# An antibody against a THIF-type fold protein

The surface this antibody Fv covers is a patchwork of helices, loops and short stretches of strand, with nonpolar, polar and charged side chains lying close together. It belongs to the target, a THIF-type NAD/FAD binding fold domain-containing protein from a Euryarchaeota archaeon. Every structure and outcome here comes from a prediction model, not from an experiment.

Target sequence: MSQLDGYDVVVVAVDRPVARVLVHNNSERWIDLRCGGDGMIALDYQSDSNLVETMTPLDQAPASCQILGSIKAGNVQMGYALAAAHGAQWLVQNLRELSGLPFRPTPARMYSLTFGELEFPEVPELIAGGDE

Starting design: VH: DVQLQESGPSLVKPSQTLSLTCSVTGDLINYYRSSWIRKFPGNRLEYMGFVKSGGYHVYNPSLKSRISITRDTSKNQYYLDLNSVTTEDTATYYCANRMLLYWGQGTLVTVSA VL: DIVLTQSPATLSVTPGNSVSLSCRASQSIDEFLHWYQQKSHESPRLLIKYASVLESGIPSRFSGSGSGTDFTLSINSVETEDFGMYFCQQSFTPVKTFGGGTKLEIK

Residues are numbered sequentially along each chain. Each design is built on, and compared with, the best one so far, called the working design.

## The heavy-chain loops

The first substitution is heavy-chain M99Q in CDR-H3. The starting design has no reliable placement on the target, so the methionine has no contacts to describe. The design ranks worse, and its placement is still uncertain. Glutamine has a similar length but ends in a polar amide, so nonpolar character may be useful here.

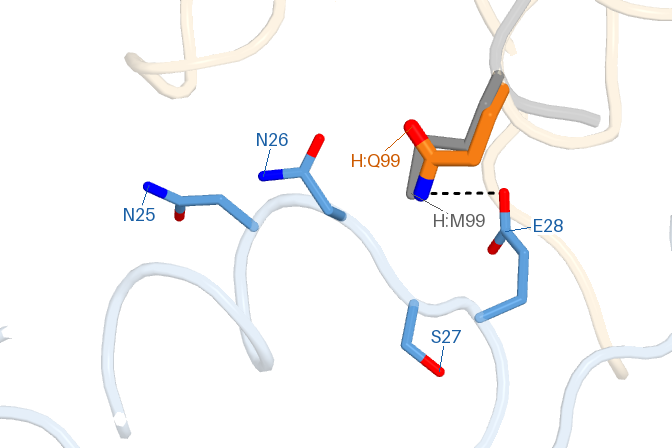
Heavy-chain M99Q near target N25, N26, S27 and E28, with the old side chain gray, the new one orange and target residues blue. Each close-up shows one of several predicted models, with close polar atoms joined by dashes; the description keeps to bonds found in a majority of the models.

Next door, heavy-chain R98Q removes a positive charge from CDR-H3, again at a residue whose partners are unknown. Predicted binding is reduced. The model cannot place this design with confidence either, so contacts offer no explanation.

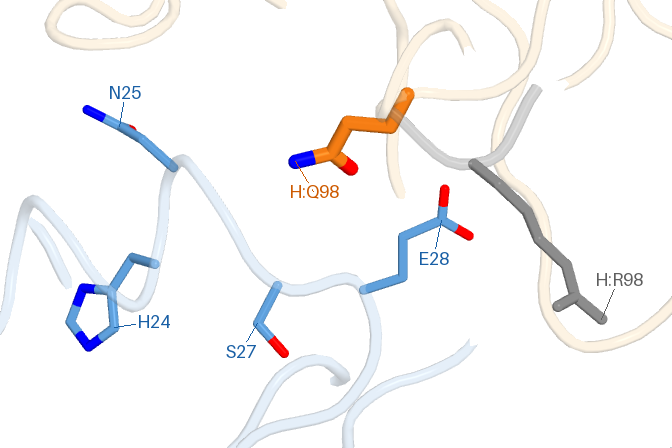
Heavy-chain R98Q with target H24, N25, S27 and E28.

Heavy-chain Y32D replaces a CDR-H1 ring, which has no assignable contacts, with a short acid. This design is expected to be a weaker binder, and its position remains unsettled. Losing the ring's nonpolar surface and adding a negative charge are both possible causes.

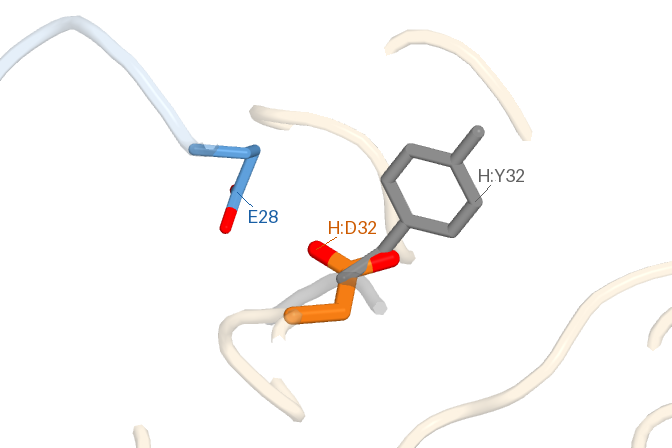
Heavy-chain Y32D beside target E28.

Heavy-chain R33L exchanges the next CDR-H1 residue, an arginine with no known partner, for a branched hydrocarbon. It ranks worse. No trustworthy complex emerges, so we can only suspect that the arginine's charge or reach is useful.

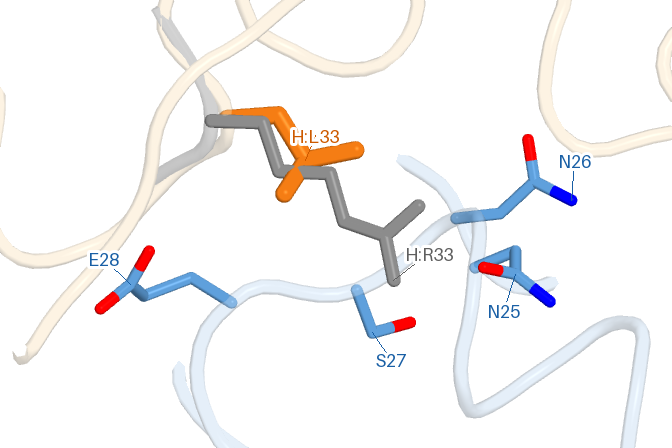
Heavy-chain R33L with target N25, N26, S27 and E28.

In CDR-H2, heavy-chain S53I puts a larger, nonpolar side chain in place of a serine whose contacts are likewise undefined. Predicted binding is improved, and this becomes the working design. The complex is now defined well enough to read, with I53 resting against Y45 and Q46 in a target loop. Isoleucine probably offers them a packing surface that serine is too small to supply.

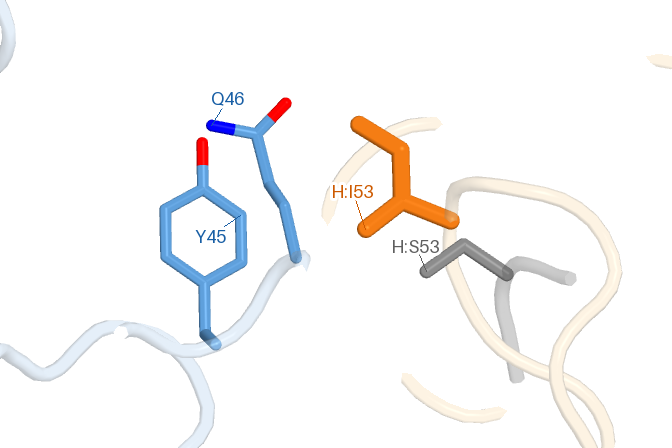
Heavy-chain S53I against target Y45 and Q46.

## The two chains across the target's helix and loops

The next design combines heavy-chain Y31L + G55K with light-chain D30N + S91N. Heavy-chain Y31 lies against target R29 and E97, while G55 grazes the target strand G129 to D131. Light-chain D30 brushes V18 and L22 on a target helix, and S91 hydrogen-bonds to target N26 through both backbone and side chain.

The design ranks far worse and loses its defined placement. Lysine could crowd the strand, or asparagine could upset the bonds to N26, but no single substitution can be blamed.

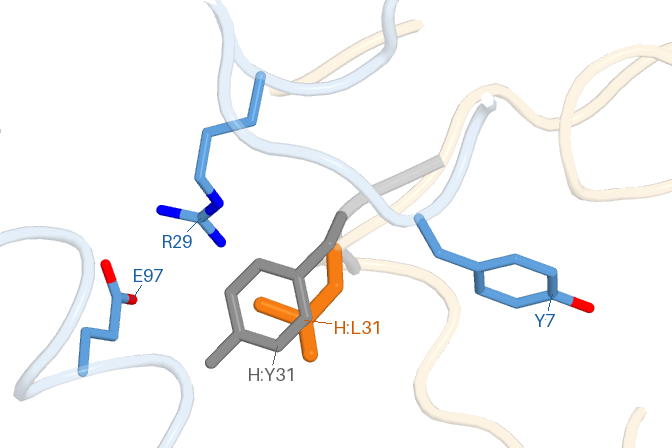
Heavy-chain Y31L with target Y7, R29 and E97.

Heavy-chain Y32L + I53T + Y56H comes together with light-chain F92L. Beforehand, heavy-chain Y32 touches target E28, I53 touches target Y45 and Q46, and Y56 spreads over target Q46 to D48, G129 and G130. Light-chain F92, in CDR-L3, leans on target L22 and makes a backbone hydrogen bond to target N25.

Predicted binding is essentially unchanged, so the working design stays. Heavy-chain L32 reaches target Y7 as well as E28, T53 keeps the isoleucine's partners, and H56 hydrogen-bonds to target D131 and the Q46 backbone. Light-chain L92 shifts to target V21 and keeps its backbone bond. Elsewhere, heavy-chain H57 gains contacts with target G130 and E132, while heavy-chain V58 leaves target A128 and M99 loses a backbone bond to target E28. The gains and losses may cancel.

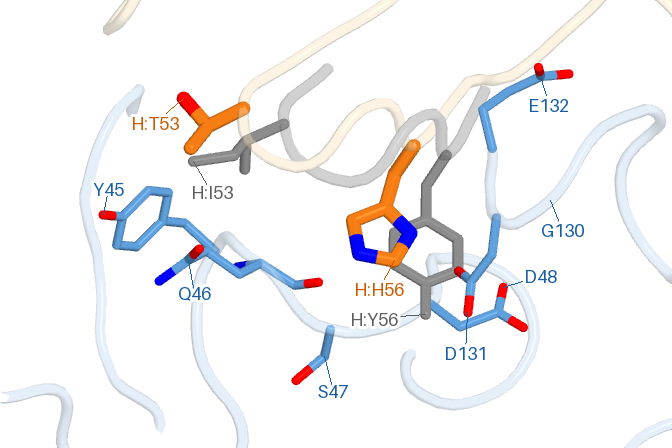
Heavy-chain Y56H + I53T among target Y45, Q46, S47, D48, G130, D131 and E132.

Heavy-chain Y32F removes only the hydroxyl from the ring that touches target E28. The design ranks about the same and is not kept. Phenylalanine retains E28 and adds target L4, while heavy-chain V58 slips off target A128. The hydroxyl appears dispensable.

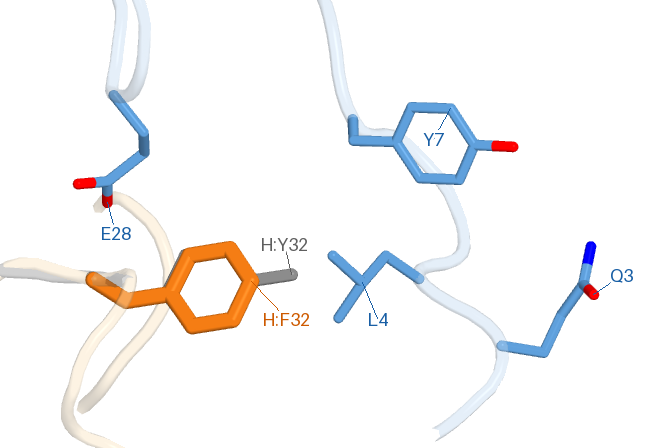
Heavy-chain Y32F near target Q3, L4, Y7 and E28.

Light-chain S91L replaces the CDR-L3 serine that hydrogen-bonds to target N26. A weaker binder is expected, and the model no longer settles on a placement. Leucine has no side-chain hydrogen-bonding group and needs more room, so this site probably favors a small polar residue.

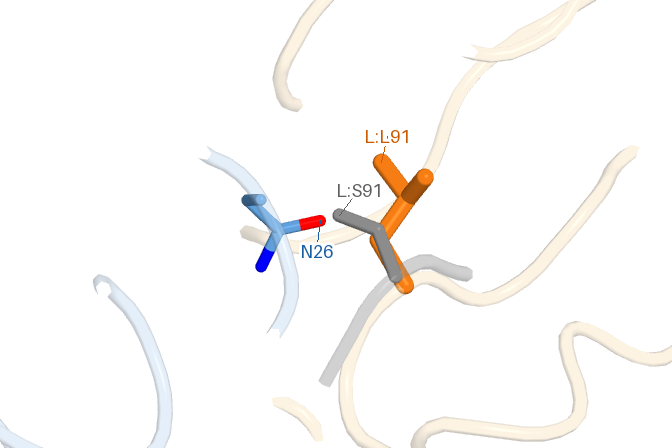
Light-chain S91L beside target N26.

Heavy-chain Y32N puts a small amide where the ring meets target E28. Predicted binding is reduced, and the complex becomes uncertain. Aspartate and asparagine both do poorly here, whereas phenylalanine is tolerated, as is leucine within a combination. That pattern suggests a need for nonpolar surface, since even an uncharged polar replacement is costly.

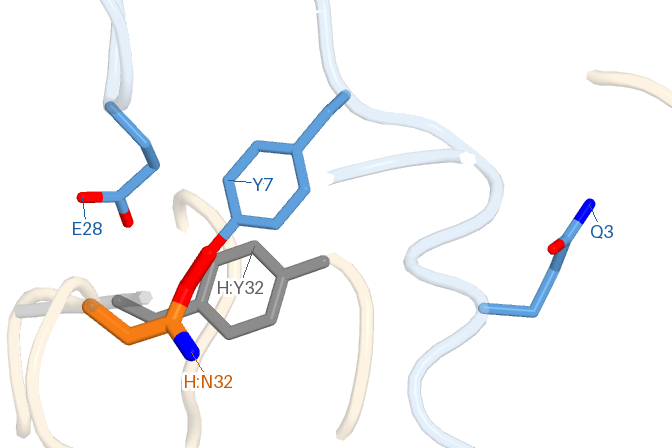
Heavy-chain Y32N near target Q3, Y7 and E28.

Heavy-chain G54D is now joined by light-chain F32L + S91G + P94A. Heavy-chain G54 only skims target D131. In the light chain, F32 covers target L22 and N26, S91 bonds to N26, and P94 sits against target N25.

This design ranks far worse, with no dependable placement. It introduces an acid near target D131, deletes the serine hydroxyl and shrinks other side chains facing the helix. Any of these could contribute.

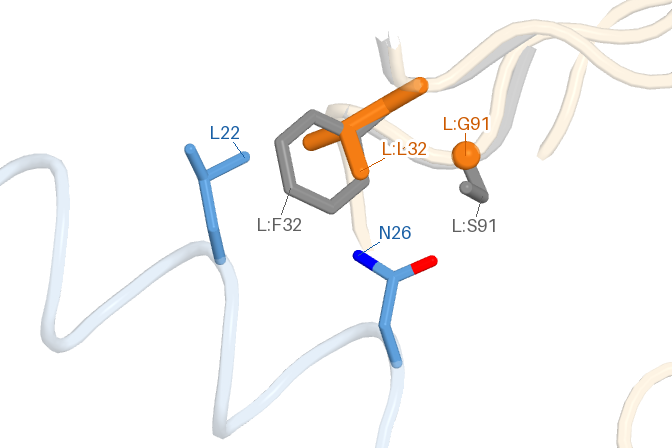
Light-chain F32L + S91G with target L22 and N26.

## The light-chain CDR-L1 and CDR-L2 loops

Light-chain F32I changes the CDR-L1 ring that covers target L22 and N26, this time with no other substitution. Predicted binding is greatly improved, and this becomes the working design.

I32 keeps L22 and lets go of N26. The heavy chain also resettles: Y31 leaves target E97, nestles against target L4 and Y7, and makes a backbone hydrogen bond to Y7. Heavy-chain I53 loses target Q46, and Y56 loses target S47. A compact side chain may let the whole Fv sit better against the helix, although the local contacts alone do not explain so large a gain. Leucine appeared here only alongside other substitutions, so we cannot tell whether isoleucine's particular branching matters.

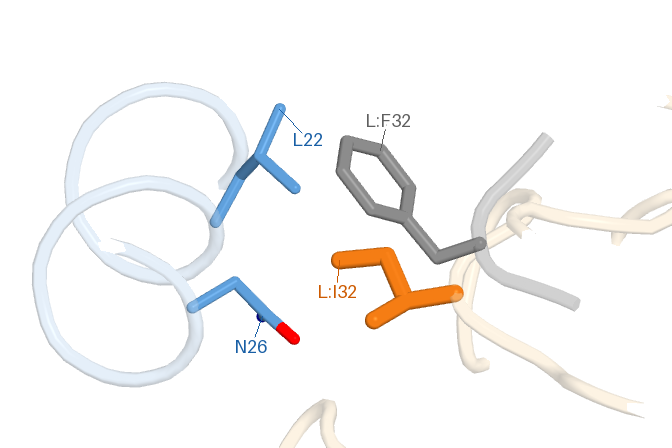
Light-chain F32I with target L22 and N26.

Light-chain V53T adds polarity at a CDR-L2 position with no persistent target contact. The ranking hardly moves, and the working design stays. Threonine also stays clear of the target, and the only contact lost is between heavy-chain I53 and target E28. A swap of similar shape outside the interface would be expected to matter little.

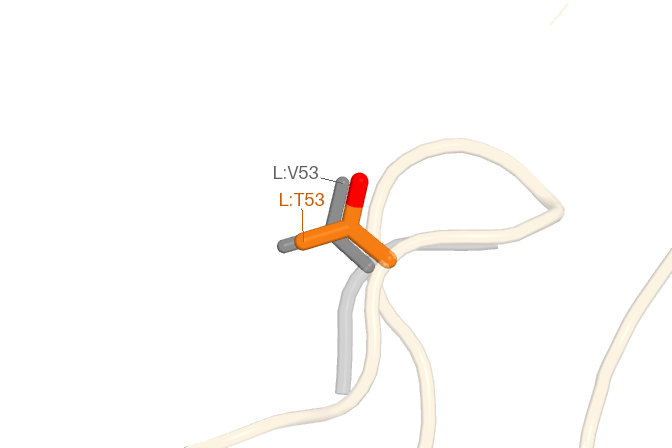
Light-chain V53T, with no target residue close enough to draw.

## The heavy-chain rim and CDR-L3

Heavy-chain G26A + Y32W + Y59V is paired with light-chain S91R. Heavy-chain G26 lightly touches target Q3, Y32 rests on target Y7 and E28, and Y59 lies against target A128, their backbones hydrogen-bonded. Light-chain S91 still bonds to target N26.

The design is expected to be a much weaker binder and cannot be placed reliably. Tryptophan or arginine may be too bulky, or valine may support the A128 contact poorly. Every design that replaces light-chain S91 has ranked lower, though only S91L tests that position alone.

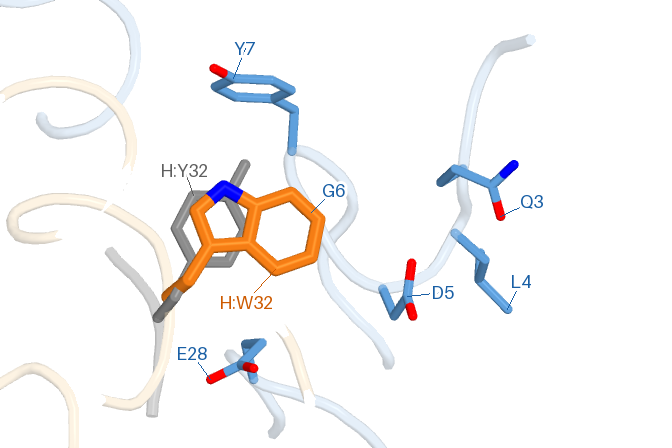
Heavy-chain Y32W beside target Q3 to Y7 and E28.

Heavy-chain G54S + Y56R comes with light-chain V53T + K96R. Heavy-chain G54 just reaches target Q46, and Y56 lies over target Q46, G130 and D131. Light-chain V53 is away from the target, while K96 hydrogen-bonds to the backbone of target N25.

This design ranks better and becomes the working design. Heavy-chain S54 fits against target Y45 and Q46. Heavy-chain R56 forms a salt bridge with target D131, hydrogen-bonds to the Q46 backbone and lies along target S47 and D48. Light-chain R96 preserves the bond to N25, and T53 still makes no steady contact.

Nearby, heavy-chain R33 gains a salt bridge to target E28 and gives up a bond to the target H24 backbone. Heavy-chain I53 gains target R29 and Y59 gains target G129, while Y32 loses target E28 and K52 loses its bond to the target Y45 backbone. Better charge pairing on this acidic surface is a plausible reason for the gain, but the credit belongs to the combination.

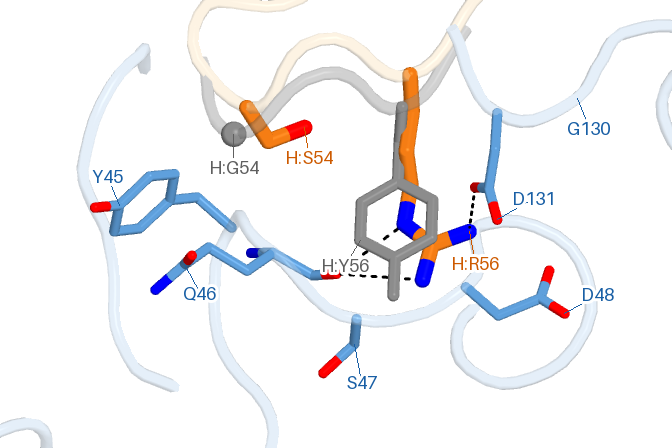
Heavy-chain Y56R + G54S among target Y45, Q46, S47, D48, G130 and D131.

## The whole interface

That last design is the best overall, ranking far better than the start and giving a confidently predicted interface. It carries heavy-chain S53I + G54S + Y56R and light-chain F32I + V53T + K96R.

Final design: VH: DVQLQESGPSLVKPSQTLSLTCSVTGDLINYYRSSWIRKFPGNRLEYMGFVKISGRHVYNPSLKSRISITRDTSKNQYYLDLNSVTTEDTATYYCANRMLLYWGQGTLVTVSA VL: DIVLTQSPATLSVTPGNSVSLSCRASQSIDEILHWYQQKSHESPRLLIKYASTLESGIPSRFSGSGSGTDFTLSINSVETEDFGMYFCQQSFTPVRTFGGGTKLEIK

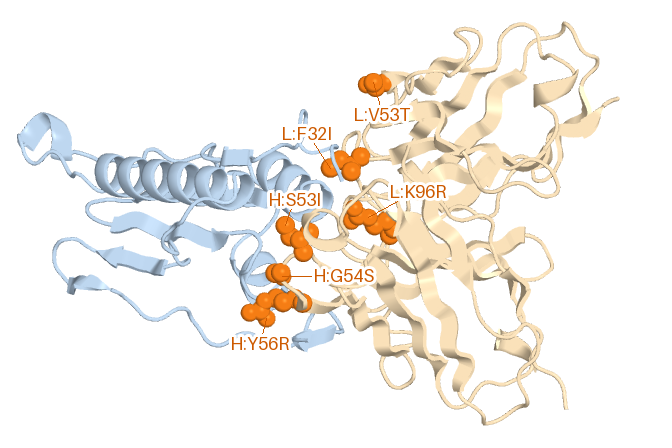
The final complex, with the target pale blue, the binder pale orange and side chains that differ from the start shown as orange spheres.

## What the target wants from a binder

Along the target helix from V18 to N26, the predictions favor a compact nonpolar residue at light-chain 32, against L22, and a small hydrogen-bonding serine at light-chain 91, facing N26. Light-chain F92, P94 and R96 surround target N25 in the final model.

On the heavy chain, the predictions favor nonpolar surface at position 32 near target Y7, isoleucine over serine at 53 near target Y45, and keeping R98 and M99. Heavy-chain Y31 covers target L4, Y7 and L98. The target's acids E28, D131 and E132 pair with heavy-chain R33, R56 and framework R71, though of these only R33 is tested alone. Heavy-chain H57 and Y59 add backbone hydrogen bonds to target G130 and A128.

The predictions argue against small polar residues at heavy-chain 32, trading heavy-chain R33 for a hydrocarbon, glutamine at heavy-chain 98 or 99, and bulk in place of the hydroxyl at light-chain 91.